# Mutating a nanobody against a Variovorax anti-sigma factor antagonist

Target, an anti-sigma factor antagonist from Variovorax (possibly one domain of it): MEISSQTEGTHVLVINLREDNLDASNVAEFKETVLALIQPYAHVVLDLTGVKFIDSSGLGAMILCLRQLNARQGDIRLCNLSVTVLALFELMRMNRVFNIHSSREAAVASFG

Starting binder, a nanobody (VHH): EVQLVESGGGLVQAGGSLRLSCVASGIIVSKYLMAWYRQPPGNERDWVATIRKSSLLYADSVKGRFTVSRDNAKNTLYLQMNSLEPEDTATYYCWDSKDMIWGQGTLVTVSS

The two are predicted to dock like this:
């Protein structure tokens, strides 16, 4: 699984998922990897540039990450959703669940 | 009864190398995602590296200089640290994805 991460600003973790999709084929690896990456952070940005499709298991994994961060008064915020993925999020009302931004810079700035 | 015990820390000159060990009991290191973190003095804990099966991920700050590995027969996780810089000074912790626990940490001090 192609994932990269870096710290920006005042201890904000930016995660780049470099996969075409987040679905049942890769969701187990995504969950384990992201849960490990976020352990020392309260503020996380997930950059979905290049992700073309997310299924229900992928959404569930993202919600799990959100719950873990919320439990320690943090958040995971999203950016760079494709038109197709954004439309899916709006249909599923995930735009009510996640804080979504049009750019990585905007998402990082939203923490502070 | 799961335990993670880090060792191998010490004082080293800039440009030098160290190998850290994390001996695990109560968990099989090859079955689960394992990770290294570090906490510089007076600062927040940061992610360093992750190993899951054959998949390896590194923080950008250590990529090319640090290598994670396992010895499955010894149930031990390693962090090989090369080309050390004063900014690498920190207490290093290992972590397991199954129990989400930390070891006690091992201190690495890099002198200029």
């Amino acid at each position: 699984m192609e994932i990269s991460s870096q710290t920006e600003g005042t201890h904000v973790l930016v995660i780049n998922l470099r996969e075409d999709n987040l679905d049942a084929s890769n969701v187990a690896e995504f969950k384990e990897t992201v849960l490990a990456l976020i352990q020392p952070y309260a503020h996380v940005v997930l950059d979905l540039t290049g992700v073309k499709f997310i299924d229900s298991s992928g959404l569930g994994a993202m919600i799990l990450c959100l719950r873990q961060l919320n439990a320690r008064q943090g958040d995971i915020r999203l950016c760079n959703l494709s038109v197709t993925v954004l439309a899916l999020f709006e249909l599923m009302r995930m735009n009510r669940v996640f804080n979504i931004h049009s750019s990585r810079e905007a998402a990082v700035a939203s923490f502070g | 009864e799961v335990q993670l015990v880090e060792s191998g820390g010490g004082l080293v000159q800039a440009g030098g190398s160290l190998r850290l060990s994390c001996v695990a009991s109560g968990i099989i290191v090859s079955k689960y995602l394992m990770a290294w973190y570090r906490q510089p003095p007076g600062n927040e804990r940061d992610w360093v590296a992750t190993i899951r099966k054959s998949s390896l991920l590194y923080a950008d700050s250590v990529k090319g200089r640090f290598t994670v590995s396992r010895d499955n027969a010894k149930n031990t996780l390693y962090l090989q640290m090369n080309s050390l810089e004063p900014e690498d000074t920190a207490t290093y912790y290992c972590w397991d994805s199954k129990d989400m626990i930390w070891g006690q940490g091992t201190l690495v001090t890099v002198s200029s």

## The site

The site centred on a target helix carrying acidic E29 and E32, small A36, hydrophobic L37 and polar Q39. Residues are numbered sequentially along each chain, not by an antibody scheme.

In the starting model, binder L33 and R52 met the helix's acidic end, while binder Y37, W47, W95 and W102 covered the stretch from target A36 to P40. At the edges, binder L57 touched target I3, and binder E44, R45 and D46 reached target H11.

The binding verdicts here came from scoring predicted structures, so neither structures nor outcomes were measured. Each trial was made from, and compared with, the best design so far, called the parent.

## Binder residues facing target E32 and A36

Trial 1 combined L33->F in CDR1 with S97->T in CDR3, and was predicted to be very harmful. Binder L33 had rested against target E32 and A36, while S97 only grazed E32. The variant could not be docked with confidence. Both replacements added bulk near E32, so crowding was plausible, but neither could be blamed individually.

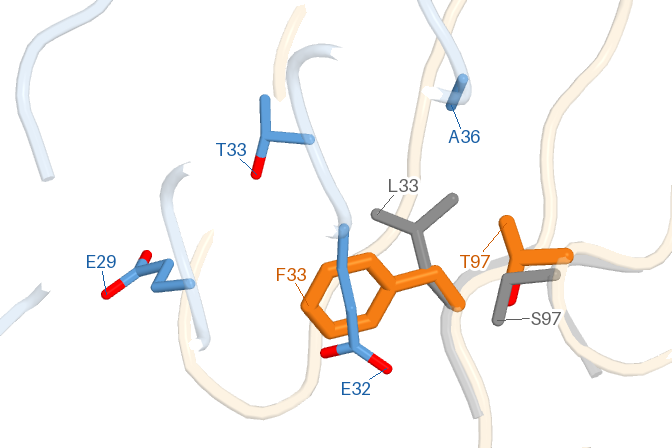
L33->F and S97->T overlaid on the parent's pose near target E29, E32, T33 and A36, with old side chains gray, new ones orange and target residues blue. Here and below, any dashes link polar atoms that lie close in one sampled model; the text counts only contacts that most of the models share.

Trial 2 paired L33->H with T50->Y in CDR2. The predicted effect was strongly negative, and no reliable complex emerged. Binder T50 had lightly brushed target A36, which L33 also touched. Two rings may have been hard to fit around that alanine, though either mutation could have been responsible.

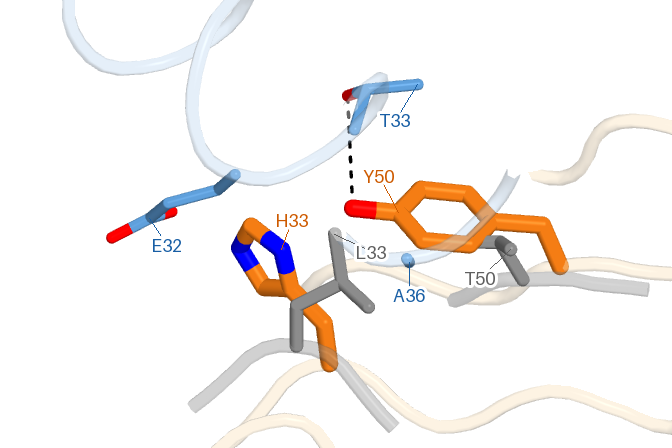
L33->H and T50->Y beside target E32, T33 and A36.

In trial 3, R52->H in CDR2 was predicted to diminish binding sharply. Binder R52 had lain against target E29 and E32 and formed a salt bridge with E32. Histidine is shorter and mostly uncharged at neutral pH, so it probably could not replace that pairing. The binder's placement became uncertain.

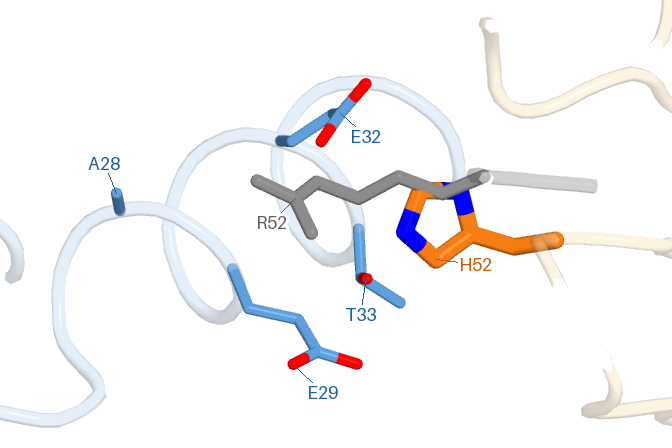
R52->H with target A28, E29, E32 and T33.

Trial 4 tested L33->H alone, which was predicted to be very harmful. With no trustworthy pose again, this mutation was enough for a large loss without T50->Y. A flat, polar ring presumably fitted target A36 and the carbon stem of E32 less well than leucine did. The starting design remained the parent.

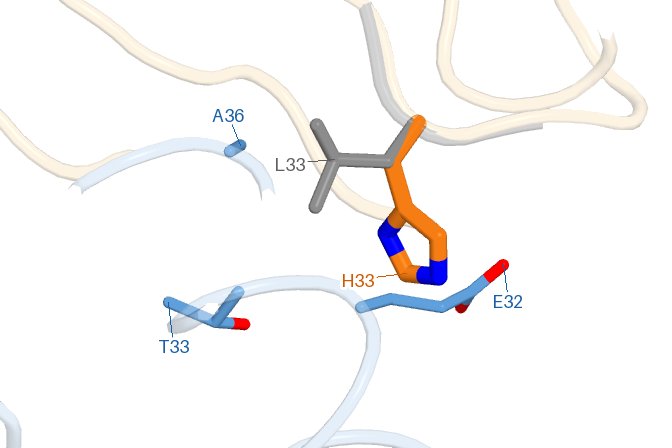
L33->H overlaid on the parent's pose near target E32, T33 and A36.

## The margins of CDR1 and CDR3

Trial 5 made V29->I in CDR1 and was predicted to boost binding. Neither side chain touched the target consistently, but binder S97 gained a hydrogen bond to target E32. The extra carbon may have adjusted packing within the nanobody, although the contacts did not reveal how. This variant became the parent.

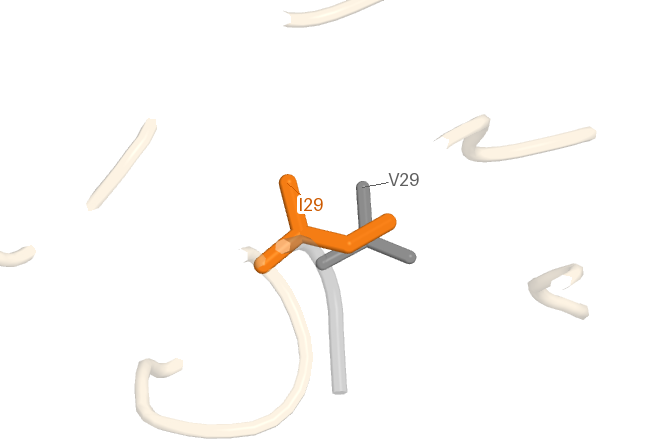
V29->I, with no target residue close enough to be drawn.

For trial 6, M100->Q in CDR3, the predicted effect was large and negative. Binder M100 had made only glancing contact with target Q39 and Q68, yet the variant had no dependable binding geometry. Glutamine is similar in length and could in principle hydrogen-bond to both, so the contacts left this loss unexplained.

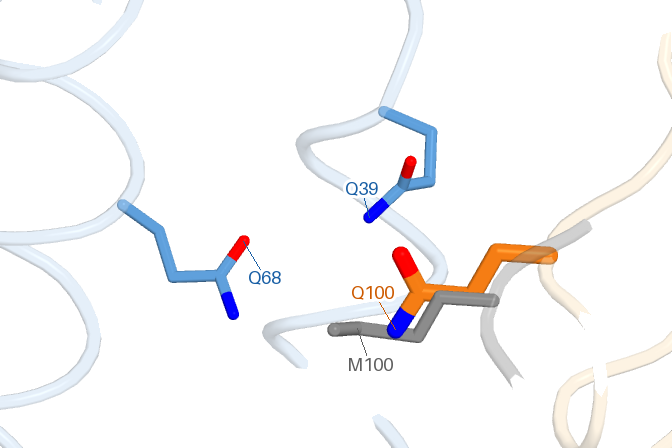
M100->Q near target Q39 and Q68.

## The face of the target helix

Trial 7, R52->K, was predicted to diminish binding greatly. The parent's arginine touched target E29 and paired with E32. Lysine kept the positive charge, but no convincing complex was modelled. This suggested that the position also needed arginine's reach and its broad guanidinium group, which can donate several hydrogen bonds to a carboxylate.

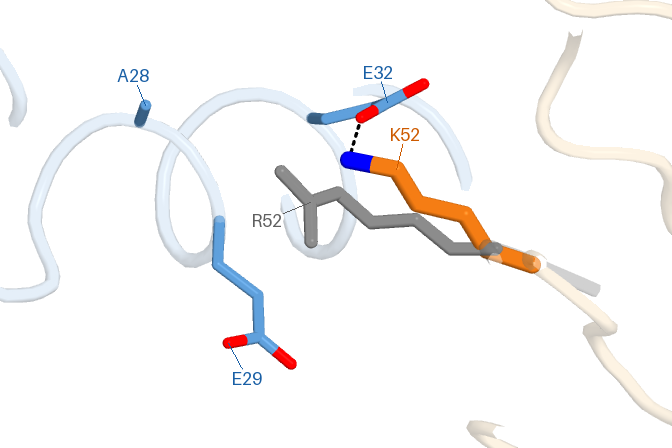
R52->K facing target A28, E29 and E32.

Trial 8 repeated R52->H, now in the parent carrying I29, and it was again predicted to be very harmful. The pose was unresolved, as in trial 3. The CDR1 mutation evidently did not compensate for removing the arginine that bridged to target E32.

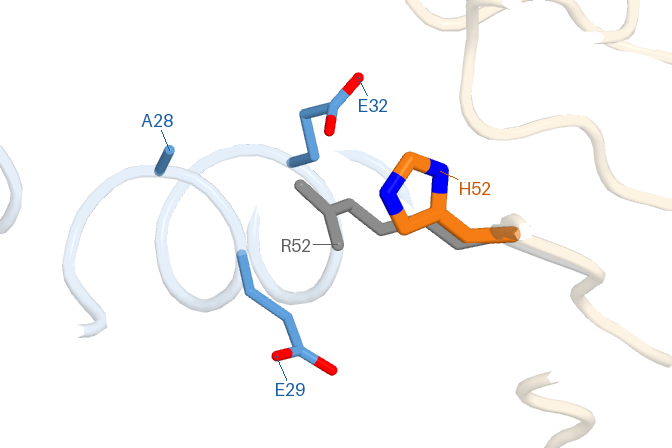
R52->H overlaid on the parent's pose near target A28, E29 and E32.

Trial 9 introduced S97->L, with a strongly negative predicted effect. Binder S97 had hydrogen-bonded to target E32, whereas the leucine variant could not be placed reliably. Removing the hydroxyl and putting a larger, nonpolar group beside a carboxylate was a likely cause.

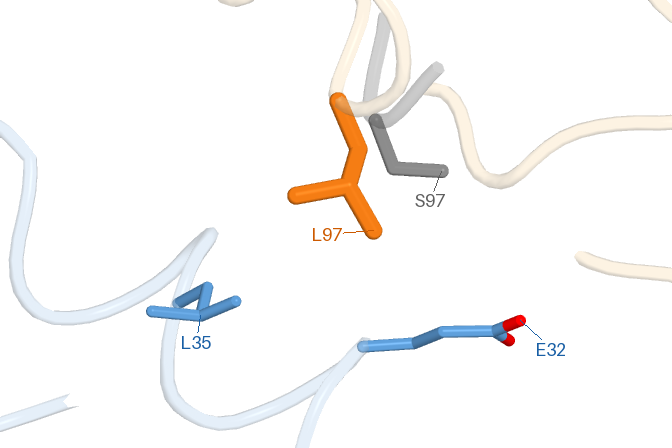
S97->L with target E32 and L35.

In trial 10, L33->R was predicted to be highly harmful. Binder L33 had nestled against target E32, T33 and A36. Arginine might have complemented the nearby acid, but it yielded no credible pose. Together with the histidine result, this suggested that a compact hydrophobic fit mattered more here than a polar partner for E32.

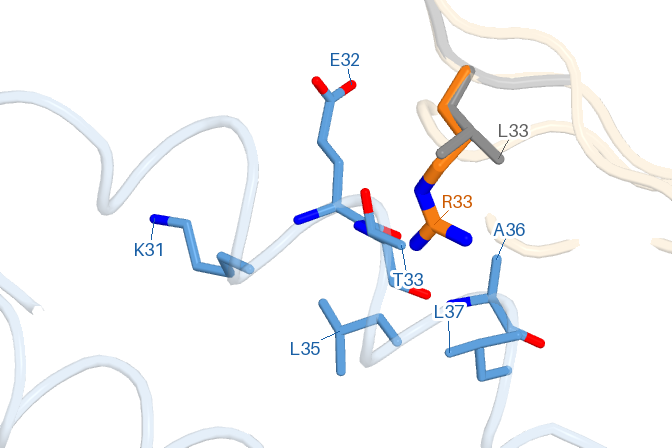
L33->R overlaid on the parent's pose among target K31, E32, T33, L35, A36 and L37.

Trial 11 changed two CDR3 residues, W95->Y and S97->P, and predicted binding diminished steeply. Binder W95 had covered target A36 and Q39, and S97 had supplied its hydrogen bond to E32. Tyrosine offers less surface, while proline lacks a hydroxyl and constrains the backbone. Either could have accounted for the uncertain pose. The design from trial 5 stayed the parent.

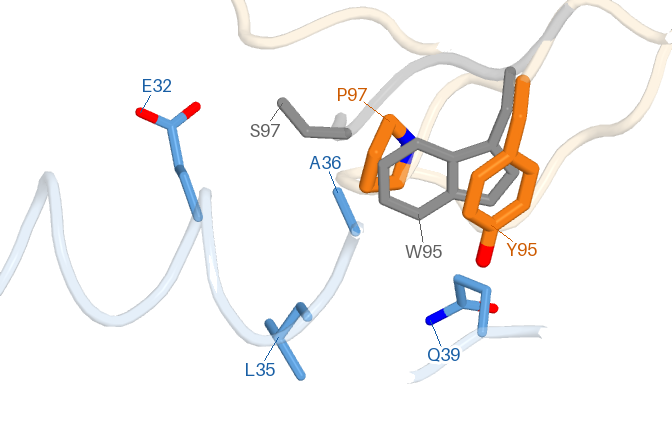
W95->Y and S97->P overlaid on the parent's pose near target E32, L35, A36 and Q39.

## CDR2 and the neighbouring loops

Trial 12 combined R52->Q and L57->Y, both in CDR2, and was predicted to be very harmful. The binder had no well-defined position on the target. Neutral glutamine could not reproduce the salt bridge to target E32, which fitted the earlier losses at position 52. Binder L57 had touched target I3, but the effect of tyrosine there could not be separated out.

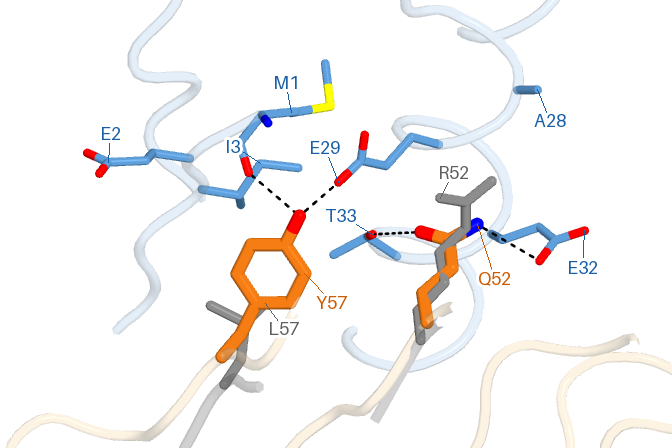
R52->Q and L57->Y with target M1, E2, I3, A28, E29, E32 and T33.

In trial 13, L57->M was predicted to be helpful. The leucine had contacted target I3, whereas methionine leaned on target L37, perhaps because its unbranched chain could bend toward the helix. Elsewhere, binder W95 gained contact with target L35, and binder M100 settled against Q68. Binder L33 lost contact with target A36, and binder D46 lost its hydrogen bonds to target H11 and Y41. The interface appeared to have shifted, and M57 joined I29 in the new parent.

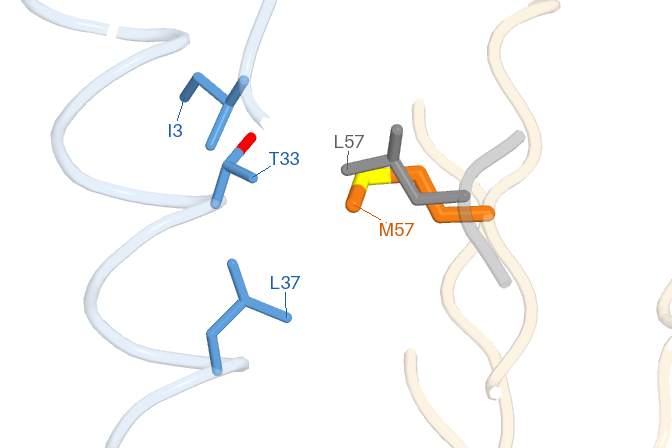
L57->M beside target I3, T33 and L37.

Trial 14 brought together S55->K in CDR2 and M100->Q in CDR3. The predicted effect was positive, and both were carried forward. Binder S55 had lacked a consistent partner, but K55 formed a salt bridge with target E29 and a hydrogen bond to the backbone of target M1. Binder M100 had lain against target L35 and Q68, whereas Q100 hydrogen-bonded to Q39 and Q68, amide to amide. Target E32 also gained hydrogen bonds from binder S97 and the backbone of binder L33.

M100->Q alone had been predicted to be very harmful in trial 6, so its effect seemed to depend on context. M57, K55 or both may have positioned the binder so that glutamine met its partners. The gain could not be assigned to either of this trial's mutations alone.

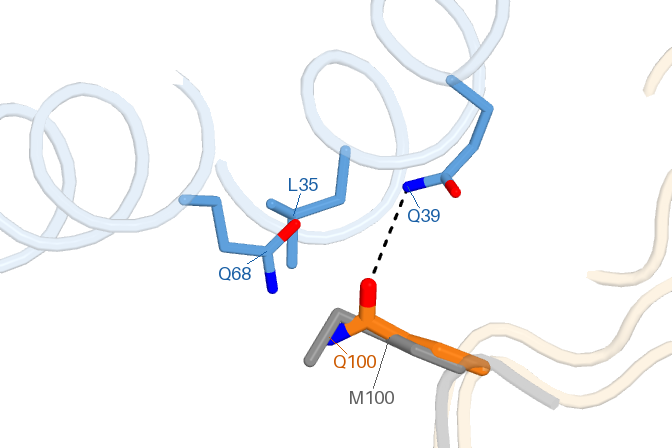
M100->Q with target L35, Q39 and Q68.

Trial 15, I28->D in CDR1, was predicted to be harmless, leaving binding about the same. Neither residue engaged the target steadily, which probably explained why a switch from hydrophobic to acidic mattered so little. The parent was kept.

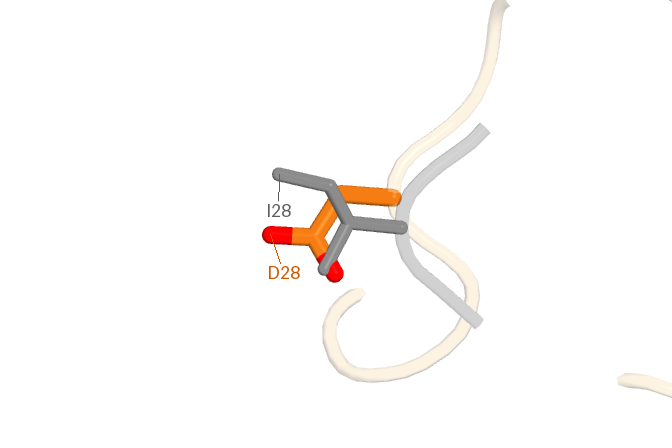
I28->D, with no target residue near enough to be shown.

Trial 16 paired L33->I with R52->Y and was predicted to diminish binding severely. Binder L33 had touched target E32 and T33 and hydrogen-bonded to E32 through its backbone, while R52 had contacted E29 and paired with E32. The variant gave no reliable pose. Losing arginine could have sufficed, so isoleucine's own effect remained unknown.

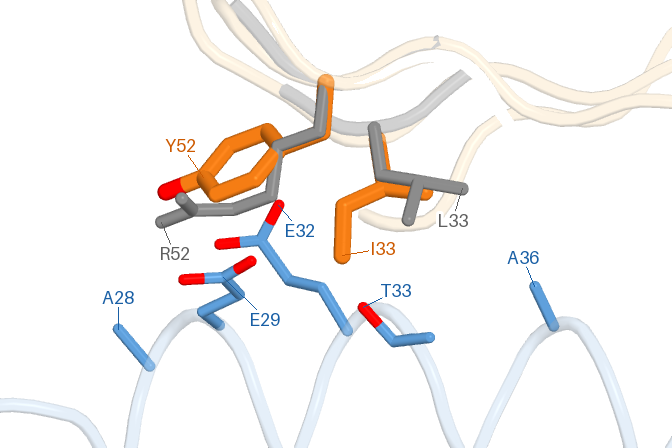
L33->I and R52->Y overlaid on the parent's pose near target A28, E29, E32, T33 and A36.

## What the target wants from a binder

The best design came from trial 14 and carried V29->I, S55->K, L57->M and M100->Q. It was predicted to bind far better than the start, with a moderately confident interface.

Final binder: EVQLVESGGGLVQAGGSLRLSCVASGIIISKYLMAWYRQPPGNERDWVATIRKSKLMYADSVKGRFTVSRDNAKNTLYLQMNSLEPEDTATYYCWDSKDQIWGQGTLVTVSS

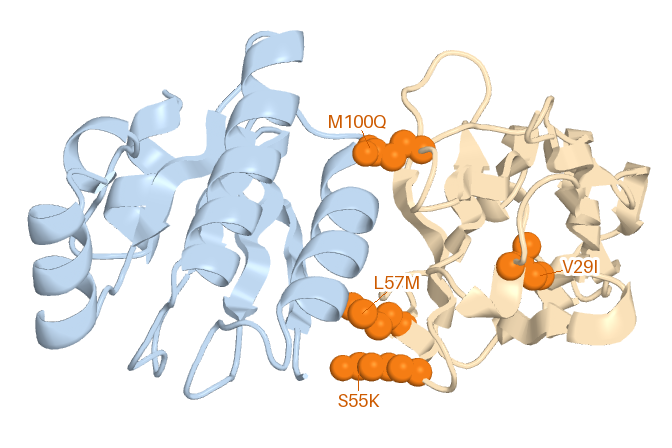
The whole final complex, with the target pale blue, the binder pale orange and side chains that differ from the start as orange spheres.

The predictions favored surrounding target E32 with three binder residues: arginine at 52 for a salt bridge, a small hydroxyl-bearing serine at 97, and leucine at 33 for a close nonpolar fit. They also favored flexible methionine at 57, which ended up against target T33, and isoleucine at 29, away from the interface. In that setting, lysine at 55 for target E29 and glutamine at 100 for target Q39 and Q68 were favored as a pair.

Binder aromatics carried the rest of the modelled interface. Y37 hydrogen-bonded to the backbone of target A36 and touched Q39 and P40, W47 met target L37, W95 spanned L35, A36 and Q39, and W102 lay against Q39. None was mutated alone, so their importance was inferred from contacts.

The predictions argued against replacing binder R52, even with lysine, against histidine or arginine at 33, and against leucine at 97. Glutamine at 100 was disfavored when M57 and K55 were both absent.